# A nanobody against 4a-hydroxytetrahydrobiopterin dehydratase

The target is 4a-hydroxytetrahydrobiopterin dehydratase from Pseudomonadota.

Target sequence: MADMPAGWEARGKPPTLFRRFAFGGYGETRAFLDALAALSEETGIHPQNINFGTTYANVTLEAADGVSLNEADTEFARRIDALAEGR

Starting nanobody, numbered sequentially: EVQLVESGGGLVQPGGSLTLSCAASGFTFSDYEMAWYRQAPGKKRELVAGISRSGSTRYADSVKGRFTISRDNAKNSVYLQMNSLRAEDTAVYYCAAFGIDYDKGRWAKYWGQGTLVTVSS

Structure prediction before any mutation:
Amino acid sequence: MADMPAGWEARGKPPTLFRRFAFGGYGETRAFLDALAALSEETGIHPQNINFGTTYANVTLEAADGVSLNEADTEFARRIDALAEGR
Amino acid sequence: EVQLVESGGGLVQPGGSLTLSCAASGFTFSDYEMAWYRQAPGKKRELVAGISRSGSTRYADSVKGRFTISRDNAKNSVYLQMNSLRAEDTAVYYCAAFGIDYDKGRWAKYWGQGTLVTVSS
């Protein structure tokens, strides 16, 4: 059983995780995005979608097995949360 | 326009070697993670090897020790050296690029058209 990380919403079939991150300005937003790109390189897990502006980033993660969310999906989400907390 | 163009595929006997190349254009190559994926008939596309913007590499367990990914940012190219090839390596091999497109405000994922590798006696 995977605990749902705070701030993320599960939606759709197959399920996806979604979270909007807000930042004080473009510098913080860009730093978060660059860190997220580095996390993807480290893990080999790539977000399904990212859309962003000057002060926000919307991140969508798909279930890795294409069927259901599991611990690996929620752990990746928690790692993304940690990137935003350092901003 | 973004293009990723693979080359170097072909027919090779088991135990043989091939080098795949991928030439990239239309984006700032050094800002993107590059990867090779493959898809055999009737199977899902799978990661073979990845190389980060800084040159750190990752490999699927099935190819570790036999394949080497490298990149040359001056030539906008990524390579896959494939040694000790096996029948199970038969697949269409795809070049991929992943990164943040700051101009369009989105995550960018680009794919090549693929190059066929056949390992057969």

All structures and effects on binding described here are computed predictions, not measurements.

## CDR3 along the target's strand

The first step, F98D/W107L, seems to diminish predicted affinity. In the starting binder, Phe98 rests against the target's His46, while Trp107 spreads over target Ala37, His46, Pro47 and Ile50 and hydrogen-bonds to the Pro47 backbone. Asp98 hardly reaches the histidine, and Leu107 keeps only the packing and backbone pairing with Ile50. Either loss could matter, and the starting design remains the current lead.

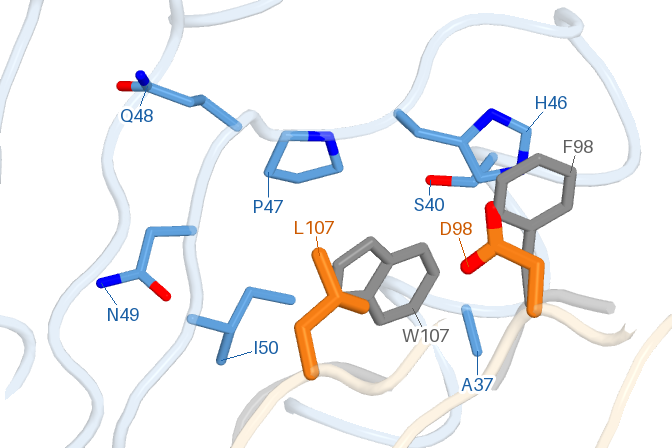
F98D/W107L near target His46, Pro47 and Ile50, with old side chains in gray, new ones in orange and target residues in blue. The close-ups each come from a single predicted structure, whose polar contacts are dashed; the discussion ignores those that don't recur across predictions.

The S52K/G105F/W107Q variant shows greatly reduced binding in the prediction. In the current lead, Ser52 touches target Glu41, and Gly105 and Trp107 pair backbone to backbone with target Phe52 and Ile50. The variant cannot be placed reliably, so its contacts offer no explanation, and it is set aside.

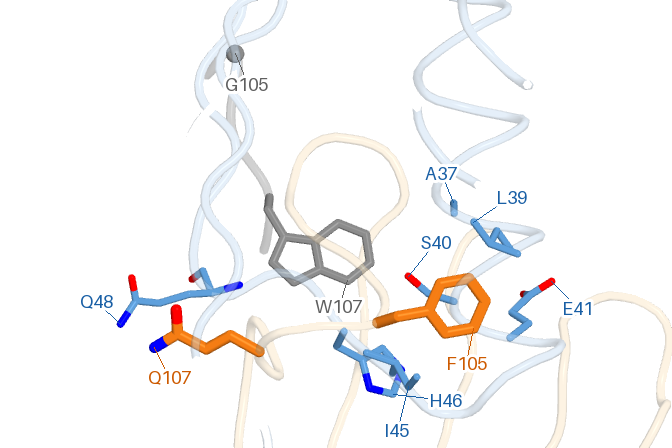
W107Q and G105F, laid onto the earlier design's pose near target Ala37, Ser40 and His46.

In this binder, Y102F/R106Y is predicted to reduce binding. Phe102 stays against target Arg30 and Phe52 but leaves Leu33, and binder position 106 only grazes the target with either side chain. The binder's Trp107 also shifts toward the target helix, losing its His46 contact and its hydrogen bond to Pro47. That rearrangement may contribute, and neither mutation is kept.

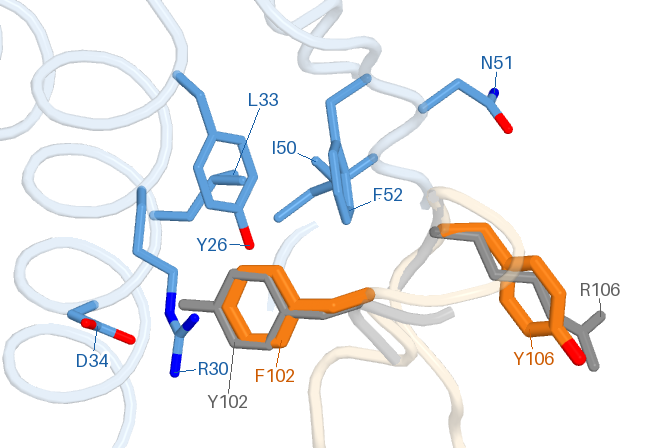
Y102F/R106Y with target Arg30, Leu33, Asn51 and Phe52.

## CDR3 between helix and strand

I100L/Y102W seems to enhance computed affinity. Both new side chains keep the old target partners: Leu33 and Phe52 for Leu100, and those two plus Arg30 for Trp102. The binder's Trp107 adds a contact with target Ser40. A closer fit to this largely hydrophobic patch is plausible, though the two mutations cannot be separated. The variant becomes the current lead.

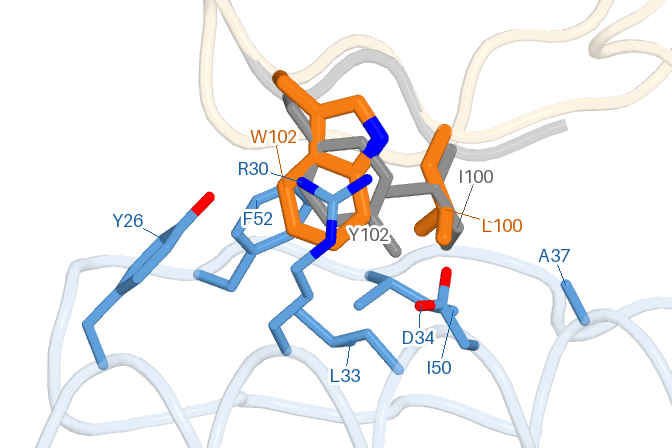
I100L/Y102W beside target Arg30, Leu33 and Phe52.

The W102Y/A108G/K109R variant shows improved modelled binding. The restored Tyr102 gives up the tryptophan's contact with target Leu33 but hydrogen-bonds to Asp34. Binder Lys109 bonds to the backbone of target Pro47 and Gln48; its replacement, Arg109, keeps the first bond, lies against Gln48 and forms a salt bridge with target Glu62. Binder position 108 has no steady contact before or after. The new polar pairs may explain the gain, and all three mutations join Leu100 in the current lead.

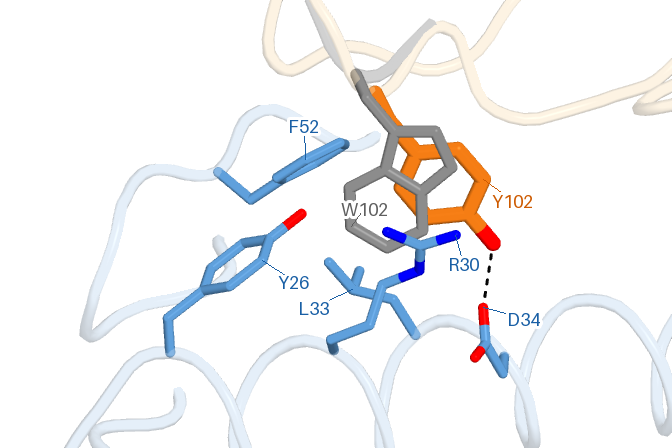
W102Y with target Arg30, Leu33, Asp34 and Phe52.

## CDR1 and CDR2 at target Glu41 and His46

In this binder, D31S/E33A/S52T sharply reduces predicted binding. Binder position 31 has no lasting contact, and Thr52 touches target Glu41 just as serine does. Ala33 also stays against Glu41, but cannot make the hydrogen bond that binder Glu33 forms with target His46. That bond is the likeliest cost, though this step does not isolate it. The current lead stands.

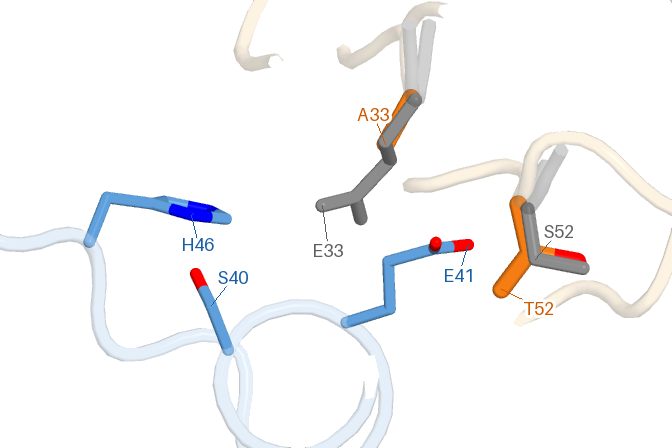
E33A and S52T near target Ser40, Glu41 and His46.

E33N alone seems to diminish predicted affinity greatly. Asparagine is polar, but shorter than glutamate and uncharged, and the bond to target His46 again disappears. The binder's Arg53 also loses its packing and backbone hydrogen bond with target Glu41. A few new CDR3 contacts with the helix evidently do not compensate, and Glu33 stays.

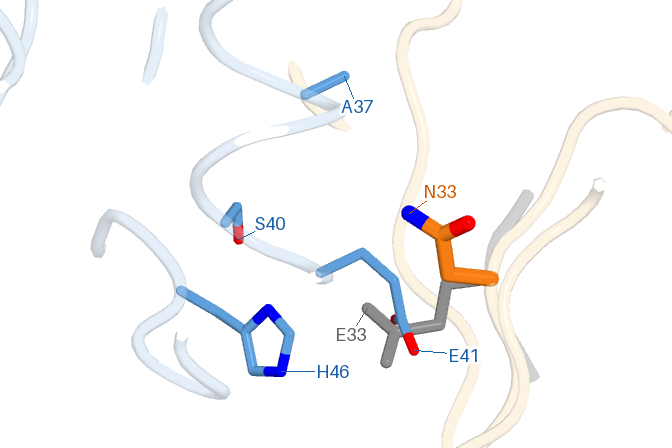
E33N with target Ala37, Glu41 and His46.

The D31A/E33S/S52T variant shows much weaker computed binding. Binder Ala31 makes no steady contact, and Ser33 and Thr52 both touch target Glu41, but the serine hydroxyl does not replace the bond to His46. The pattern suggests that binder position 33 needs the reach or charge of glutamate. The variant is dropped.

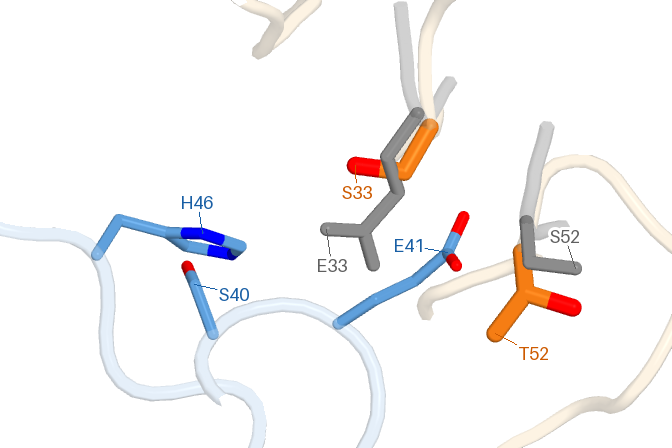
E33S and S52T beside target Ser40, Glu41 and His46.

## The target backbone from Pro47 to Phe52

In this binder, W107N is predicted to boost binding. Asn107 gives up the indole's packing against target His46, yet retains the Pro47 hydrogen bond, the contacts with Asn49 and Ile50, and the backbone pairing. It also adds a hydrogen bond to the Ile50 backbone. Nearby, binder Arg109 settles against target His46, and Leu100 trades target Phe52 for Ile50. A small amide can both donate and accept hydrogen bonds, which probably suits this exposed backbone better than a large ring does. Asn107 enters the current lead.

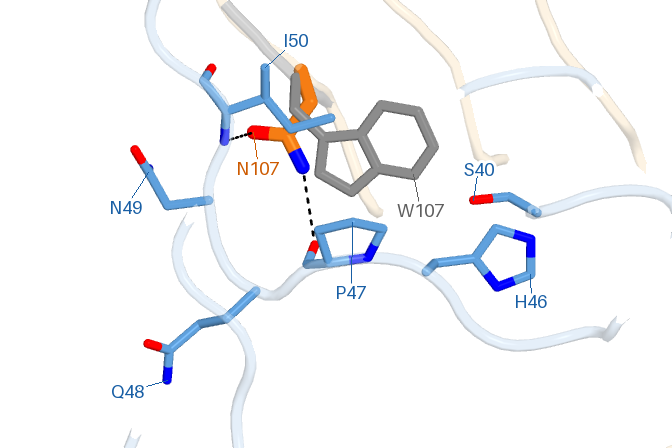
W107N with target His46, Pro47, Asn49 and Ile50.

S52T/G105R/N107W seems to diminish modelled affinity severely. Binder Thr52 still meets target Glu41, and Arg105 keeps the backbone pairing with target Phe52 while adding contacts with it and Gly53. Trp107, however, lacks the extra bond to target Ile50, and binder Arg109 leaves His46. Reversing the previous gain probably contributes, and replacing a flexible glycine may add strain. None of these mutations is kept.

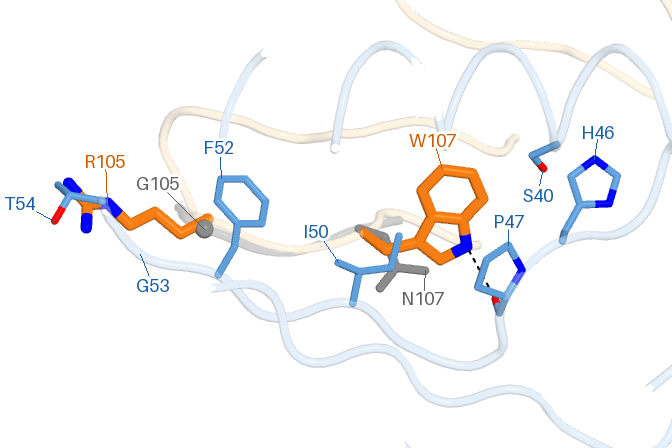
N107W and G105R near target Pro47, Ile50, Phe52 and Gly53.

## Along the target helix

The S52T/L100D variant shows far weaker predicted binding. It has no dependable placement on the target, so only the old contacts offer a clue. Binder Leu100 lies against target Leu33 and Ile50, a nonpolar setting where a carboxylate would probably be costly to bury. The current lead is unchanged.

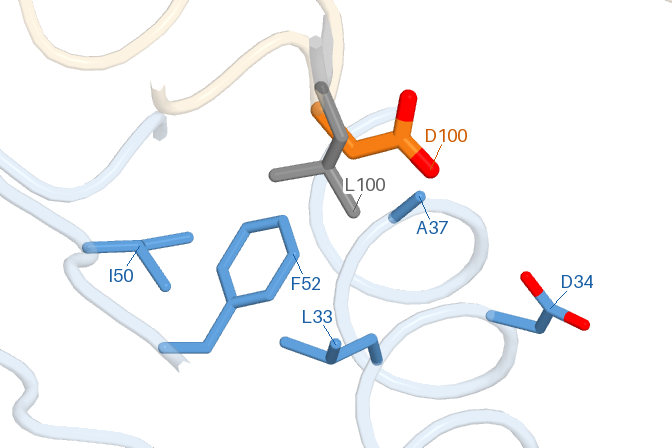
L100D, laid onto the earlier design's pose near target Leu33, Ile50 and Phe52.

In this binder, S52T alone does not appreciably alter expected binding. Threonine touches target Glu41 as serine does, and the current lead keeps serine. This neutral result suggests that the large losses in earlier variants carrying S52T come from the accompanying mutations, including L100D in the preceding step.

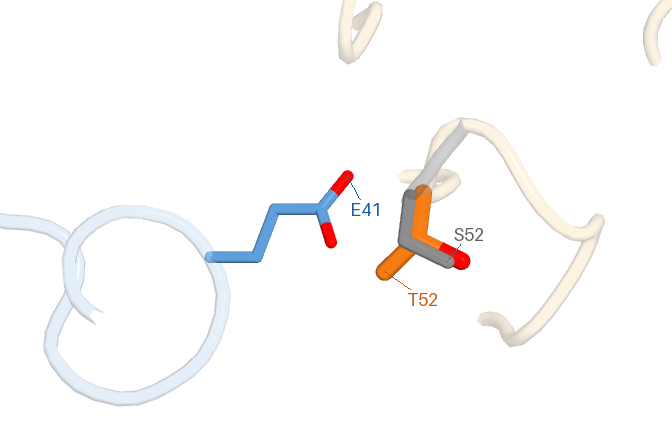
S52T beside target Glu41.

E33Q/R53Y seems to diminish computed affinity greatly. Binder Gln33 has the length of glutamate without its charge, and bonds to the backbone of target Ala37 instead of to His46. Tyr53 makes no steady contact, forfeiting the salt bridge and backbone hydrogen bond between binder Arg53 and target Glu41. Removing the like-charge pairing of Glu33 with Glu41 apparently cannot offset these losses, and both original residues stay.

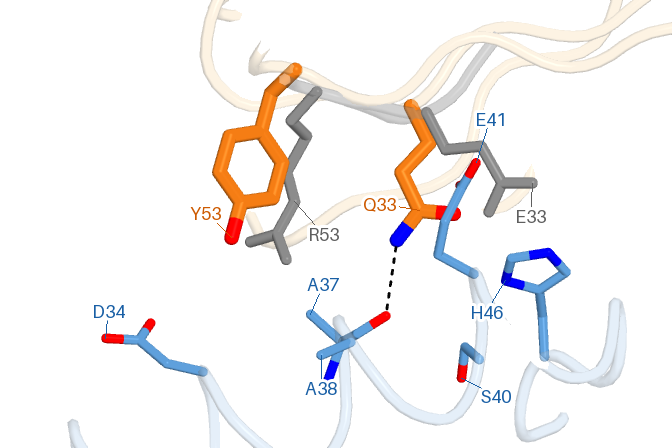
E33Q/R53Y with target Ala37, Glu41 and His46.

## CDR3 and the target's His46 loop

The Y102I/N107Y variant shows much reduced binding in the model. Binder Ile102 still touches target Arg30 and Phe52, but loses Leu33 and the hydrogen bond to Asp34. Tyr107 covers target His46 and Pro47 and preserves the backbone pairing, yet lacks both of asparagine's side-chain hydrogen bonds. Binder Arg109 also parts from His46. Lost polar contacts at either site may be responsible, and the variant is set aside.

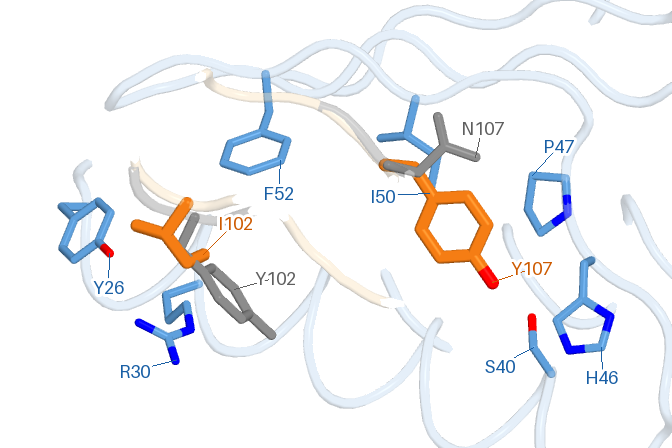
Y102I/N107Y near target Arg30, His46, Pro47, Ile50 and Phe52.

In this binder, S52A/N107W/R109K reduces predicted binding. Ala52 keeps the contact with target Glu41, while Trp107 again exchanges a hydrogen bond to target Ile50 for ring packing. Lys109 preserves the salt bridge with target Glu62, but loses arginine's packing and backbone hydrogen bond at His46. The current lead stands.

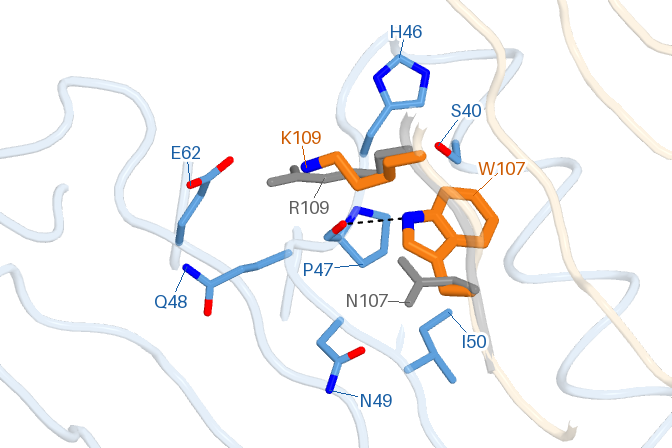
N107W and R109K with target His46, Ile50 and Glu62.

N107W/R109K, with binder Ser52 left in place, seems to diminish modelled affinity. The contacts at binder positions 107 and 109 change just as in the preceding step, so the loss does not require S52A. Tryptophan is already disfavored relative to asparagine at 107, which leaves the lysine's own share uncertain. Neither mutation is carried forward.

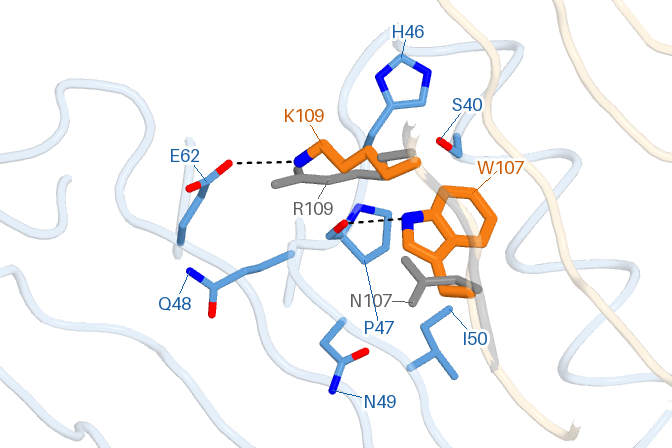
N107W/R109K near target His46, Pro47, Ile50 and Glu62.

## The interface as a whole

The best design is the lead established by W107N, which differs from the start by I100L/W107N/A108G/K109R. It is predicted to bind far better than the starting nanobody, and its interface is modelled with confidence.

Final sequence: EVQLVESGGGLVQPGGSLTLSCAASGFTFSDYEMAWYRQAPGKKRELVAGISRSGSTRYADSVKGRFTISRDNAKNSVYLQMNSLRAEDTAVYYCAAFGLDYDKGRNGRYWGQGTLVTVSS

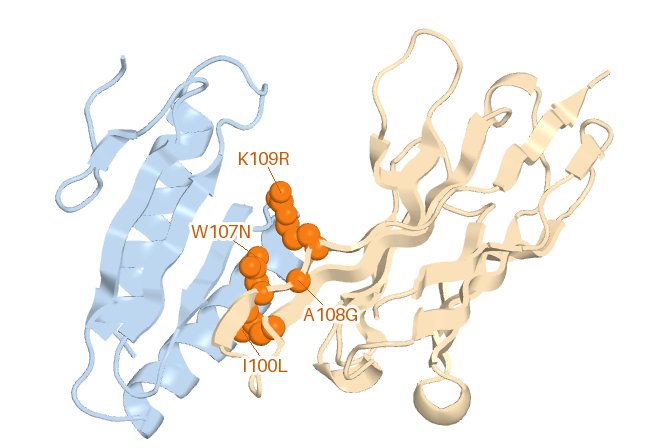
The final complex, with the target in pale blue, the binder in pale orange and the side chains that differ from the start as orange spheres.

The predictions favor a binder that holds the target's Glu41 and His46 with charged side chains. Binder Glu33 has the strongest support, since every variant that replaces it loses the His46 hydrogen bond and fares far worse. Binder Arg53 supplies the salt bridge to Glu41, though it is never changed alone, and position 52 accepts serine or threonine.

In CDR3, the predictions favor asparagine at 107 to hydrogen-bond with the backbone of target Pro47 and Ile50. Combined mutations also point to Phe98 against target His46, an aliphatic residue at 100 against target Leu33 and Ile50, Tyr102 reaching target Asp34, Gly105 along the strand, and Arg109 spanning target His46 and Glu62. They argue against neutralizing binder position 33, putting a carboxylate at 100, or trading the hydrogen bonds at 107 for aromatic bulk.